Substitutions in a minibinder against a Corynebacterium Asp23/Gls24 protein

A tryptophan side chain stood out at the binding site on the target, an Asp23/Gls24 family envelope stress response protein from Corynebacterium. The site also included a valine-rich strand, one face of a helix and the adjoining loops. A 63-residue minibinder was varied against this surface, and each design was made from, and compared with, the best one so far, called the reference. All structures and binding effects reported here were predicted, not measured.

Target sequence: MALRITEKAVSRIVAVAAASVPGTTELGRSLERIAGRSYPRYDVVVDDAAGTCSIEAFIAVVWPSPVTAVAEAVRTTIAHSVEDMTGLTVTRVNVVVGPVVNGRPVTAGLVAAHPTHPSLRPVTTPAPVRLRPVTVGRRRVR

Starting binder sequence: ESDIEKIEVYKKKSDGTWELIYSSKKGFLGLPFNDKNILLKVTDKDGDEWIQRPDKPDFEKIQ

Structure prediction before any mutation:
């Protein structure tokens, strides 16, 4: 069996990660948006030999919201989710904000409270003492 | 909030001043947000102006 992470598999992870961030929204092919593209959308390139990937995400964001904080949270959440779920090294996540559209207001506090790591299901049995990450804030570097 | 009339993007230069780098009258940015030195200014259809600074990420109405 070839142990290969497909670009489609990474794209699904990216889609879930991006959609989890408060302030992102989906724009389809409604009549109001016919001239625009569908959002979100993603370009993913996997280098199997190097075990790396490069990601570009094109998102729609609600207004009012902290647009730059939303984009940063999307970038970070994508990088962490892909690395945690696939083991690939993410060399680049570029987030492009396309449409900014009216929606339910989102505050910076809500975005800041968003976890940027994929949520593992809580262990329902008593666990040994969990070791905390030693170097918080360095996990998305490669 | 009123619909967006215009979005303007400013980038902080090395000398600390702000330079307008992008303007759109369609509520569309189209810019990568990899740079934390970005300021956004939104003019809504009521003519009110709103600013989002990098150190104050929520939009604030300009008086």
């Amino acid at each position: 069996m070839a142990l290969r992470i497909t670009e489609k598999a990474v794209s699904r992870i990216v889609a879930v990660a991006a959609a989890s961030v408060p302030g992102t929204t989906e724009l389809g092919r409604s009549l109001e948006r016919i001239a625009g593209r569908s959002y979100p959308r993603y370009d993913v390139v996997v280098d199997d030999a190097a075990g790396t990937c490069s990601i570009e995400a094109f998102i729609a964001v609600v207004w009012p919201s902290p647009v730059t904080a939303v984009a940063e949270a999307v970038r970070t959440t994508i990088a962490h989710s892909v690395e945690d779920m696939t083991g690939l090294t993410v060399t680049r996540v570029n987030v492009v904000v396309g449409p900014v559209v009216n929606g339910r207001p989102v505050t910076a506090g809500l975005v800041a409270a968003h976890p940027t790591h994929p949520s593992l299901r809580p262990v329902t049995t008593p666990a040994p003492v969990r070791l905390r990450p030693v170097t918080v804030g360095r996990r998305r570097v490669r | 909030e009123s619909d967006i009339e215009k979005i303007e993007v400013y980038k902080k230069k090395s000398d600390g001043t702000w330079e307008l780098i992008y303007s759109s009258k369609k509520g569309f940015l189209g810019l990568p947000f990899n740079d934390k030195n970005i300021l956004l200014k939104v003019t809504d259809k009521d003519g009110d102006e709103w600013i989002q600074r990098p150190d104050k990420p929520d939009f604030e109405k300009i008086q």

Incorporating F28E into the starting binder was predicted to reduce affinity. The original phenylalanine, in a binder loop, had rested against target G98 and P99, whereas the variant could not be placed reliably. A charged carboxylate was probably a poor replacement for an aromatic ring beside the nonpolar proline.

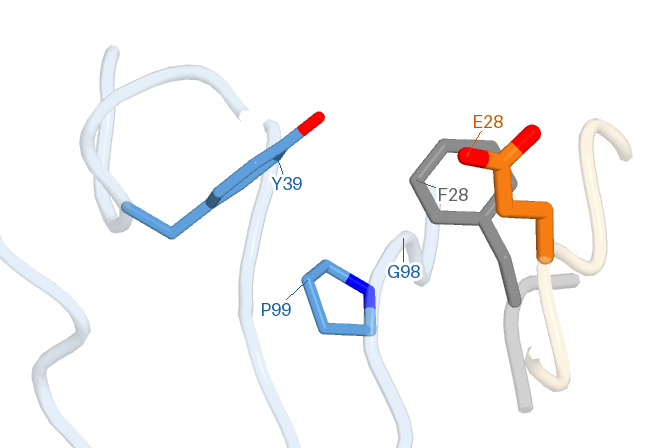
F28E is shown near target Y39, G98 and P99, with the variant laid onto the earlier pose, the old side chain gray, the new one orange and target residues blue. These views use one predicted model apiece and draw its polar contacts as dashes; only those that persist from model to model count as bonds in the text.

The G30H substitution was computed to be roughly affinity-neutral. The glycine, in the binder's third strand, had shared a backbone hydrogen bond with target V97. Histidine instead leaned on target V96, and binder N34 lost its hydrogen bond to target N94. The new packing may have offset the lost bonds, and the reference was unchanged.

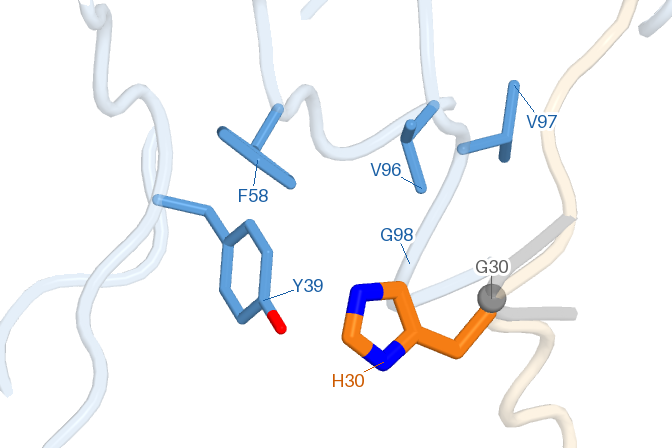
G30H is shown with target Y39, F58, V96, V97 and G98.

The modelled grip of E1L+L31M+Q52G on the target was far looser than before. In the reference, binder E1 touched target P64, and the backbone of binder L31 paired with target V97. Binder Q52, in the fifth strand, lay against target P66 and hydrogen-bonded to V67 and T68. The variant had no dependable bound structure. Glycine may have destabilized the strand, but the effects of the substitutions could not be separated.

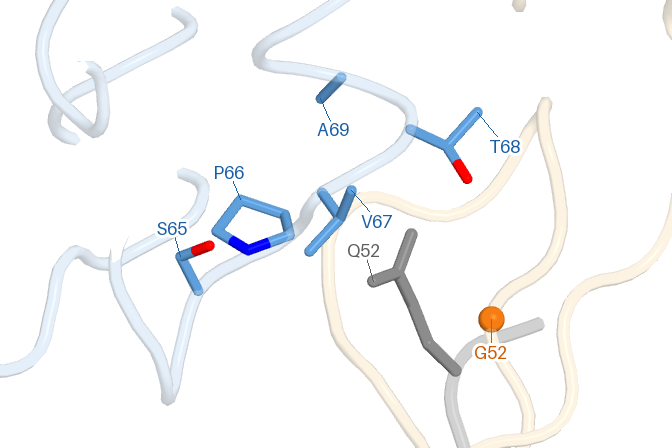
Q52G is shown beside the target segment from S65 to A69.

The L29K design was expected to bind far more loosely than the reference. This loop leucine had nestled against target V97 and V100 while its backbone bonded to G98. No convincing complex emerged with lysine, plausibly because a charge is costly to bury against valines.

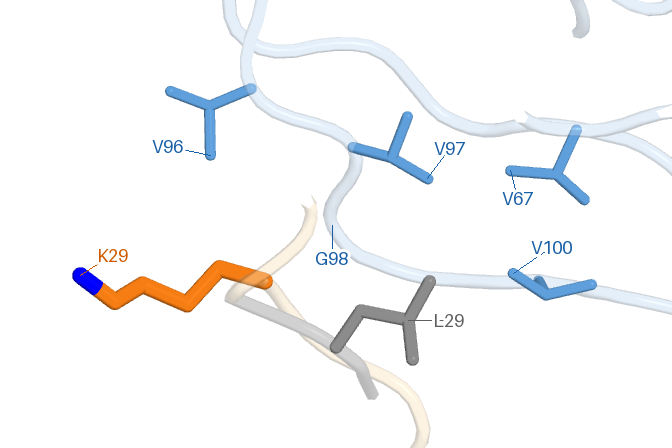
L29K is shown among target V67, V96, V97, G98 and V100.

The combination F28V+L29F+V42I amounted to a large predicted setback. It altered both loop residues that covered target V97 to V100, along with binder V42, which met target W63 from the fourth strand. The variant's position on the target was uncertain. Since every replacement was hydrophobic, the result suggested that size and shape also mattered at one or more of these positions.

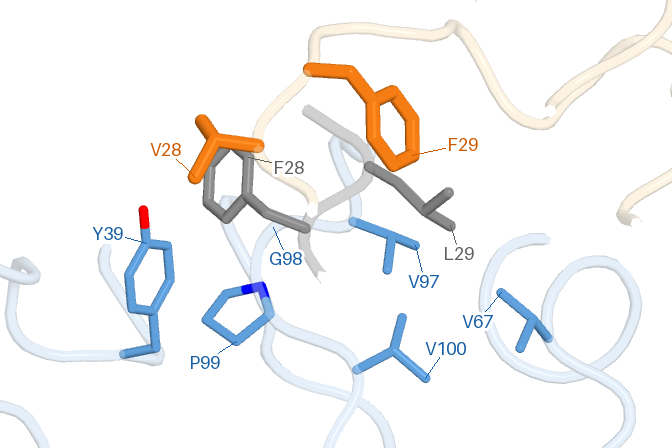
L29F and F28V are shown near target Y39, V67 and V97 to V100, with the variant laid onto the earlier pose.

Predicted affinity for the P32K variant stayed about the same. The third-strand proline had only grazed target N94, V95 and V96. Lysine settled against target N94, but binder N34 lost its hydrogen bond to that residue. The exchange appeared roughly even and was not carried forward.

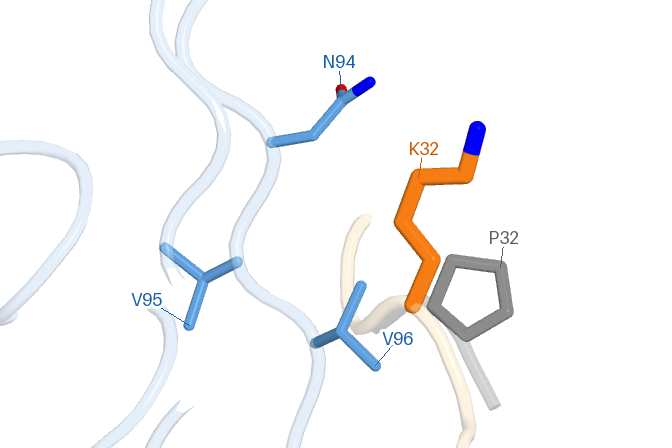
P32K is shown with target N94, V95 and V96, with the old binder laid onto the new pose.

Introducing D58T was predicted to lower affinity. The aspartate, in a binder loop, had contacted target T107 and A108 and hydrogen-bonded to the A108 backbone. A carboxylate is well suited to backbone amides at the start of a helix, and neutral, branched threonine may have filled that role poorly, although no reliable arrangement was available to confirm this.

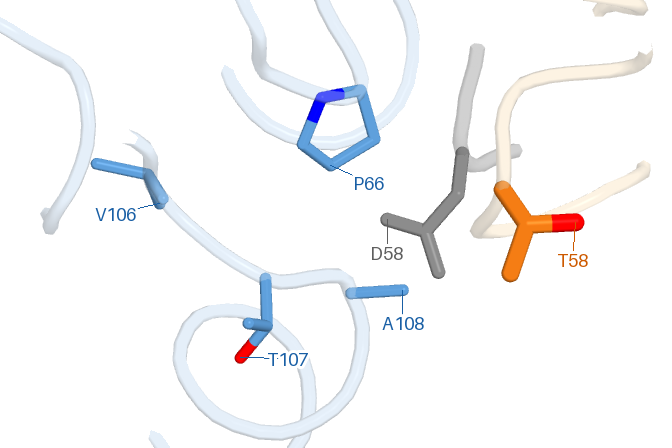
D58T is shown next to target P66, V106, T107 and A108.

The F33L substitution was computed to be affinity-enhancing, and this design became the reference. The loop phenylalanine had lain against target T68, A71 and V97. Leucine kept the V97 contact and the backbone bond to target V95. Elsewhere, binder L40 reached target T68, and binder F59 lost touch with target V67. The smaller side chain may have let its neighbors settle differently, but the contacts did not clearly explain the gain.

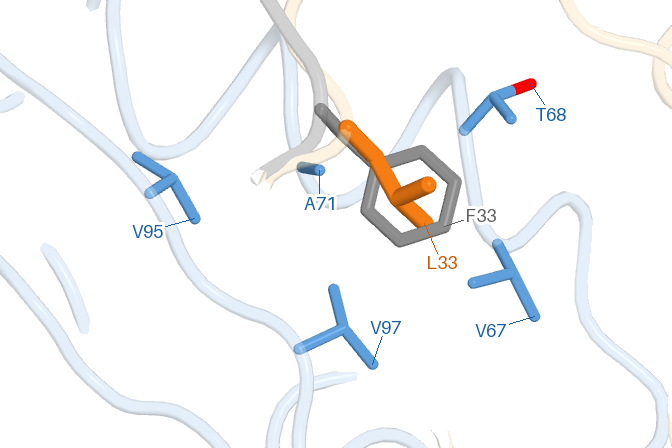
F33L is shown among target V67, T68, A71, V95 and V97.

With F28R+V42Y+P57F, the binder's predicted hold was much looser than before. The replaced residues had met separate parts of the target: G98 and P99, W63, and A108, respectively. The variant could not be positioned with confidence. Added charge at binder position 28 and crowding by the new rings were both possible causes.

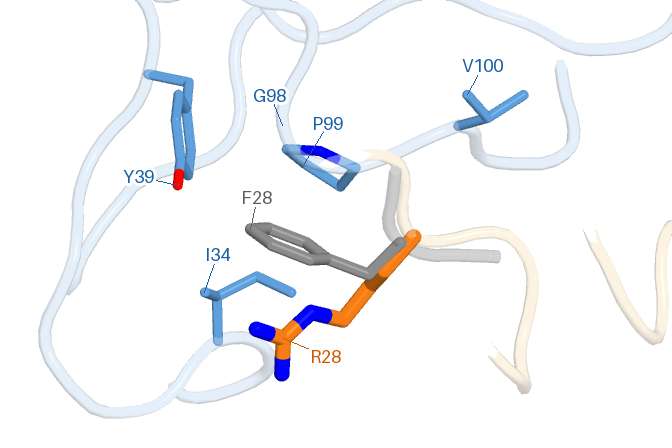
F28R is shown with target I34, Y39, G98, P99 and V100.

The L31Y+L40M+Q52K design was expected to bind much more weakly than the reference. Binder L31 had paired with target V97, binder L40 in the fourth strand had covered target V67 and T68, and binder Q52 had hydrogen-bonded to those same helix residues. No trustworthy complex resulted. Lysine may have been unfavorable near the partially positive start of the helix, though the design did not isolate it.

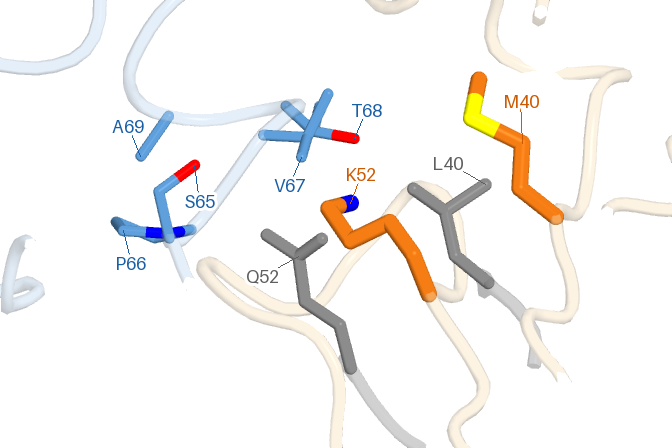
Q52K and L40M are shown beside target S65, P66, V67, T68 and A69.

L31Y alone amounted to a large predicted improvement and joined F33L in the reference. Tyrosine kept the third strand's backbone bond to target V97. Binder S2 gained a hydrogen bond to the target V100 backbone, the backbone of binder D3 bonded to target N102, and binder L33 reached target A71, while binder Q52 lost its bond to target V67. The ring made no new target contact, so its benefit may have been indirect, perhaps through tyrosine's preference for strands. The preceding loss therefore seemed to involve L40M, Q52K or both.

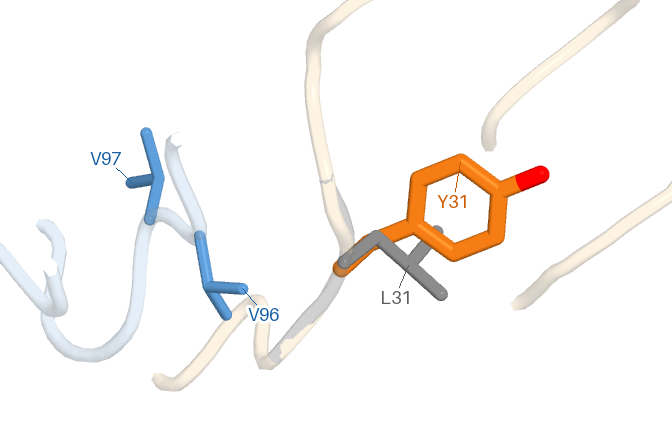
L31Y is shown alongside target V96 and V97.

Predicted affinity for the W50V variant fell sharply. Valine in the fifth strand still touched target W63, as tryptophan had, but binder F59 lost that contact and binder D58 lost its hydrogen bond to target A108. New bonds from binder Q52 to the target backbone at S65 and V67 did not compensate. The broad indole ring probably supported a cluster around target W63 that valine was too small to maintain.

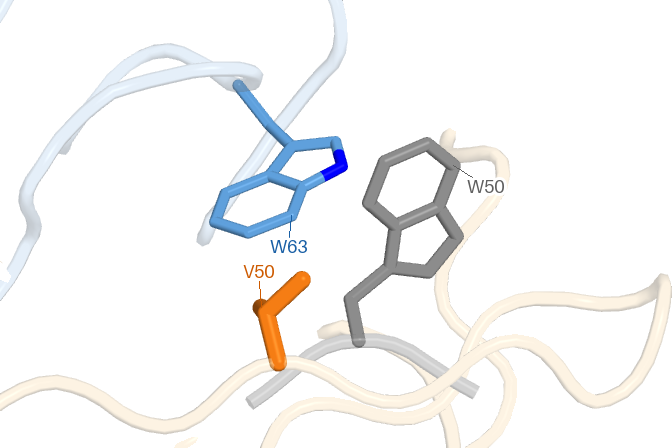
W50V is shown with target W63.

Incorporating G30H+L33F+Q52S was predicted to boost affinity, and this design, which retained Y31, became the reference. Binder H30 made backbone bonds with target V97 and G98 and rested on G98. The restored F33 had the same partners that leucine had by then acquired, including target V67, T68, A71 and V97. Binder S52 gave up glutamine's hydrogen bonds and only brushed target T68.

Elsewhere, binder P57 gained contact with target P66 and A69, and binder L29 with target V100, while binder N34 lost packing against target N94 and a bond to V95. The shorter serine may have let the P57 loop approach the helix. No substitution could be credited alone, and because G30H had earlier been neutral and leucine had been preferred at position 33, their effects may have depended on context.

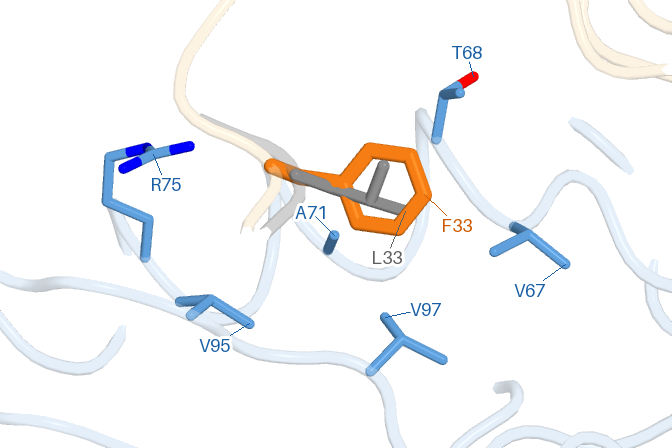
L33F is shown among target V67, T68, A71, R75, V95 and V97.

The F28K substitution was computed to be strongly affinity-reducing. Phenylalanine had lain on target P99, whereas lysine made only glancing contact with target G98. Together with F28E, this suggested that the loss of ring packing mattered whichever charge was introduced.

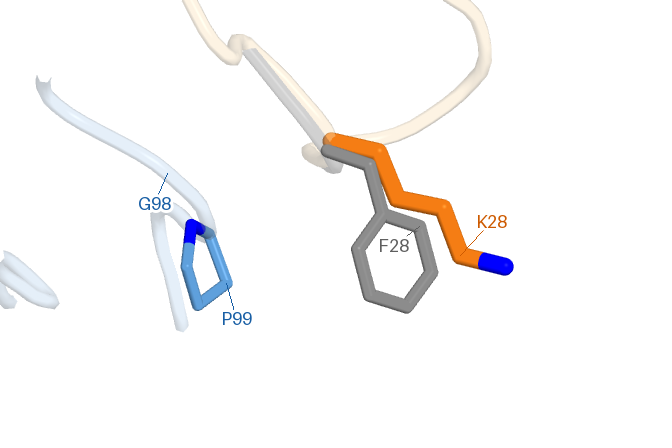
F28K is shown beside target G98 and P99.

The modelled grip of S2A+I7P+F59W was far looser than that of the reference. In the binder's loops, A2 contacted target W63, V100 and V101 and bonded to V100 through its backbone, while W59 kept target W63 and added P64 and a bond to S65. However, binder P7 lost isoleucine's contact with target V100, and binder L29 also lost V100. Proline, which lacks an amide hydrogen, may have disrupted the first strand and outweighed the added contacts, although it was not tested alone.

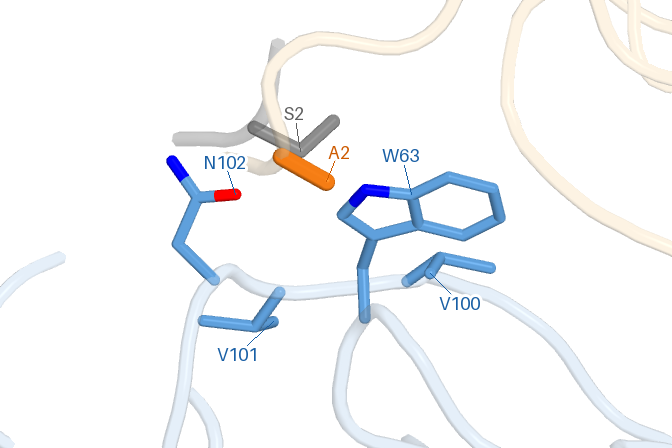
S2A is shown with target W63, V100, V101 and N102.

The D58E design was expected to bind far less tightly than the reference. Glutamate preserved the contacts with target T107 and A108, including the hydrogen bond, but binder L40 lost target T68 and binder P57 lost target P66. The extra methylene may have displaced the loop, though these modest changes only partly explained so large a loss. Taken with D58T, the result pointed to a need for both the length and the chemistry of aspartate.

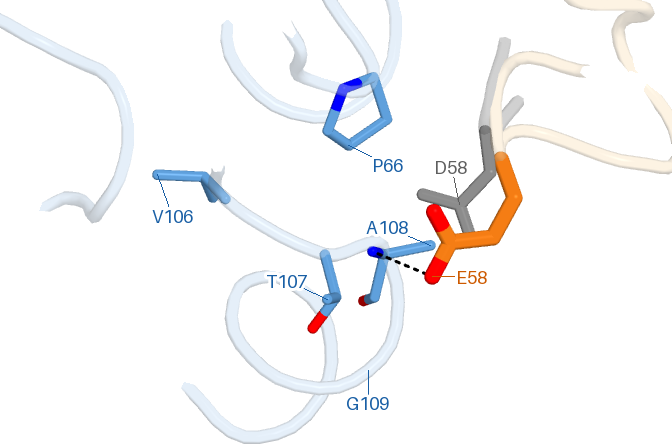
D58E is shown near target P66 and V106 to G109.

The best design overall carried G30H+L31Y+Q52S, with position 33 returned to phenylalanine. It was predicted to bind far better than the starting binder, and its interface was modelled with confidence.

Final binder sequence: ESDIEKIEVYKKKSDGTWELIYSSKKGFLHYPFNDKNILLKVTDKDGDEWISRPDKPDFEKIQ

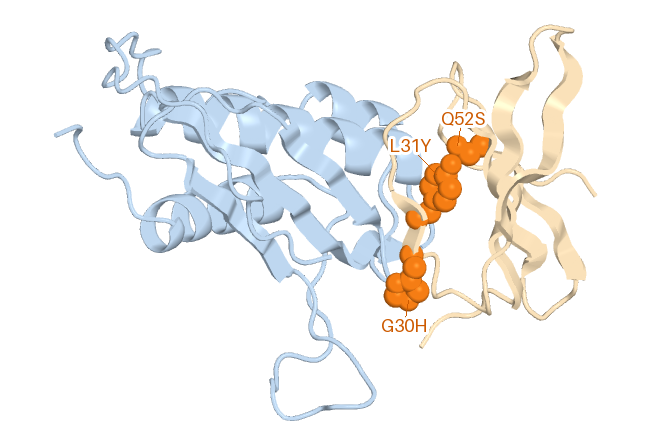
The whole final complex is shown with the target pale blue, the binder pale orange and the side chains that differ from the start as orange spheres.

The predictions favored a binder whose backbone, at positions 27, 29 to 31 and 33, paired with the target between V95 and V100. Along that binder segment they favored phenylalanine at 28 over target P99, leucine at 29 against target V97 and V100, tyrosine at 31, and leucine or phenylalanine at 33 between the target's strand and helix. Target W63 was best met by binder W50 amid nonpolar I4, V42 and F59, and the target A108 backbone by aspartate at binder position 58. Binder H30 and S52 were favored only as part of a combination. The binder substitutions to avoid were charges at 28 or 29, valine in place of the large ring at 50, and threonine or even glutamate at 58. Proline at 7 and glycine or lysine at 52 were also suspect, on the weaker evidence of combined substitutions.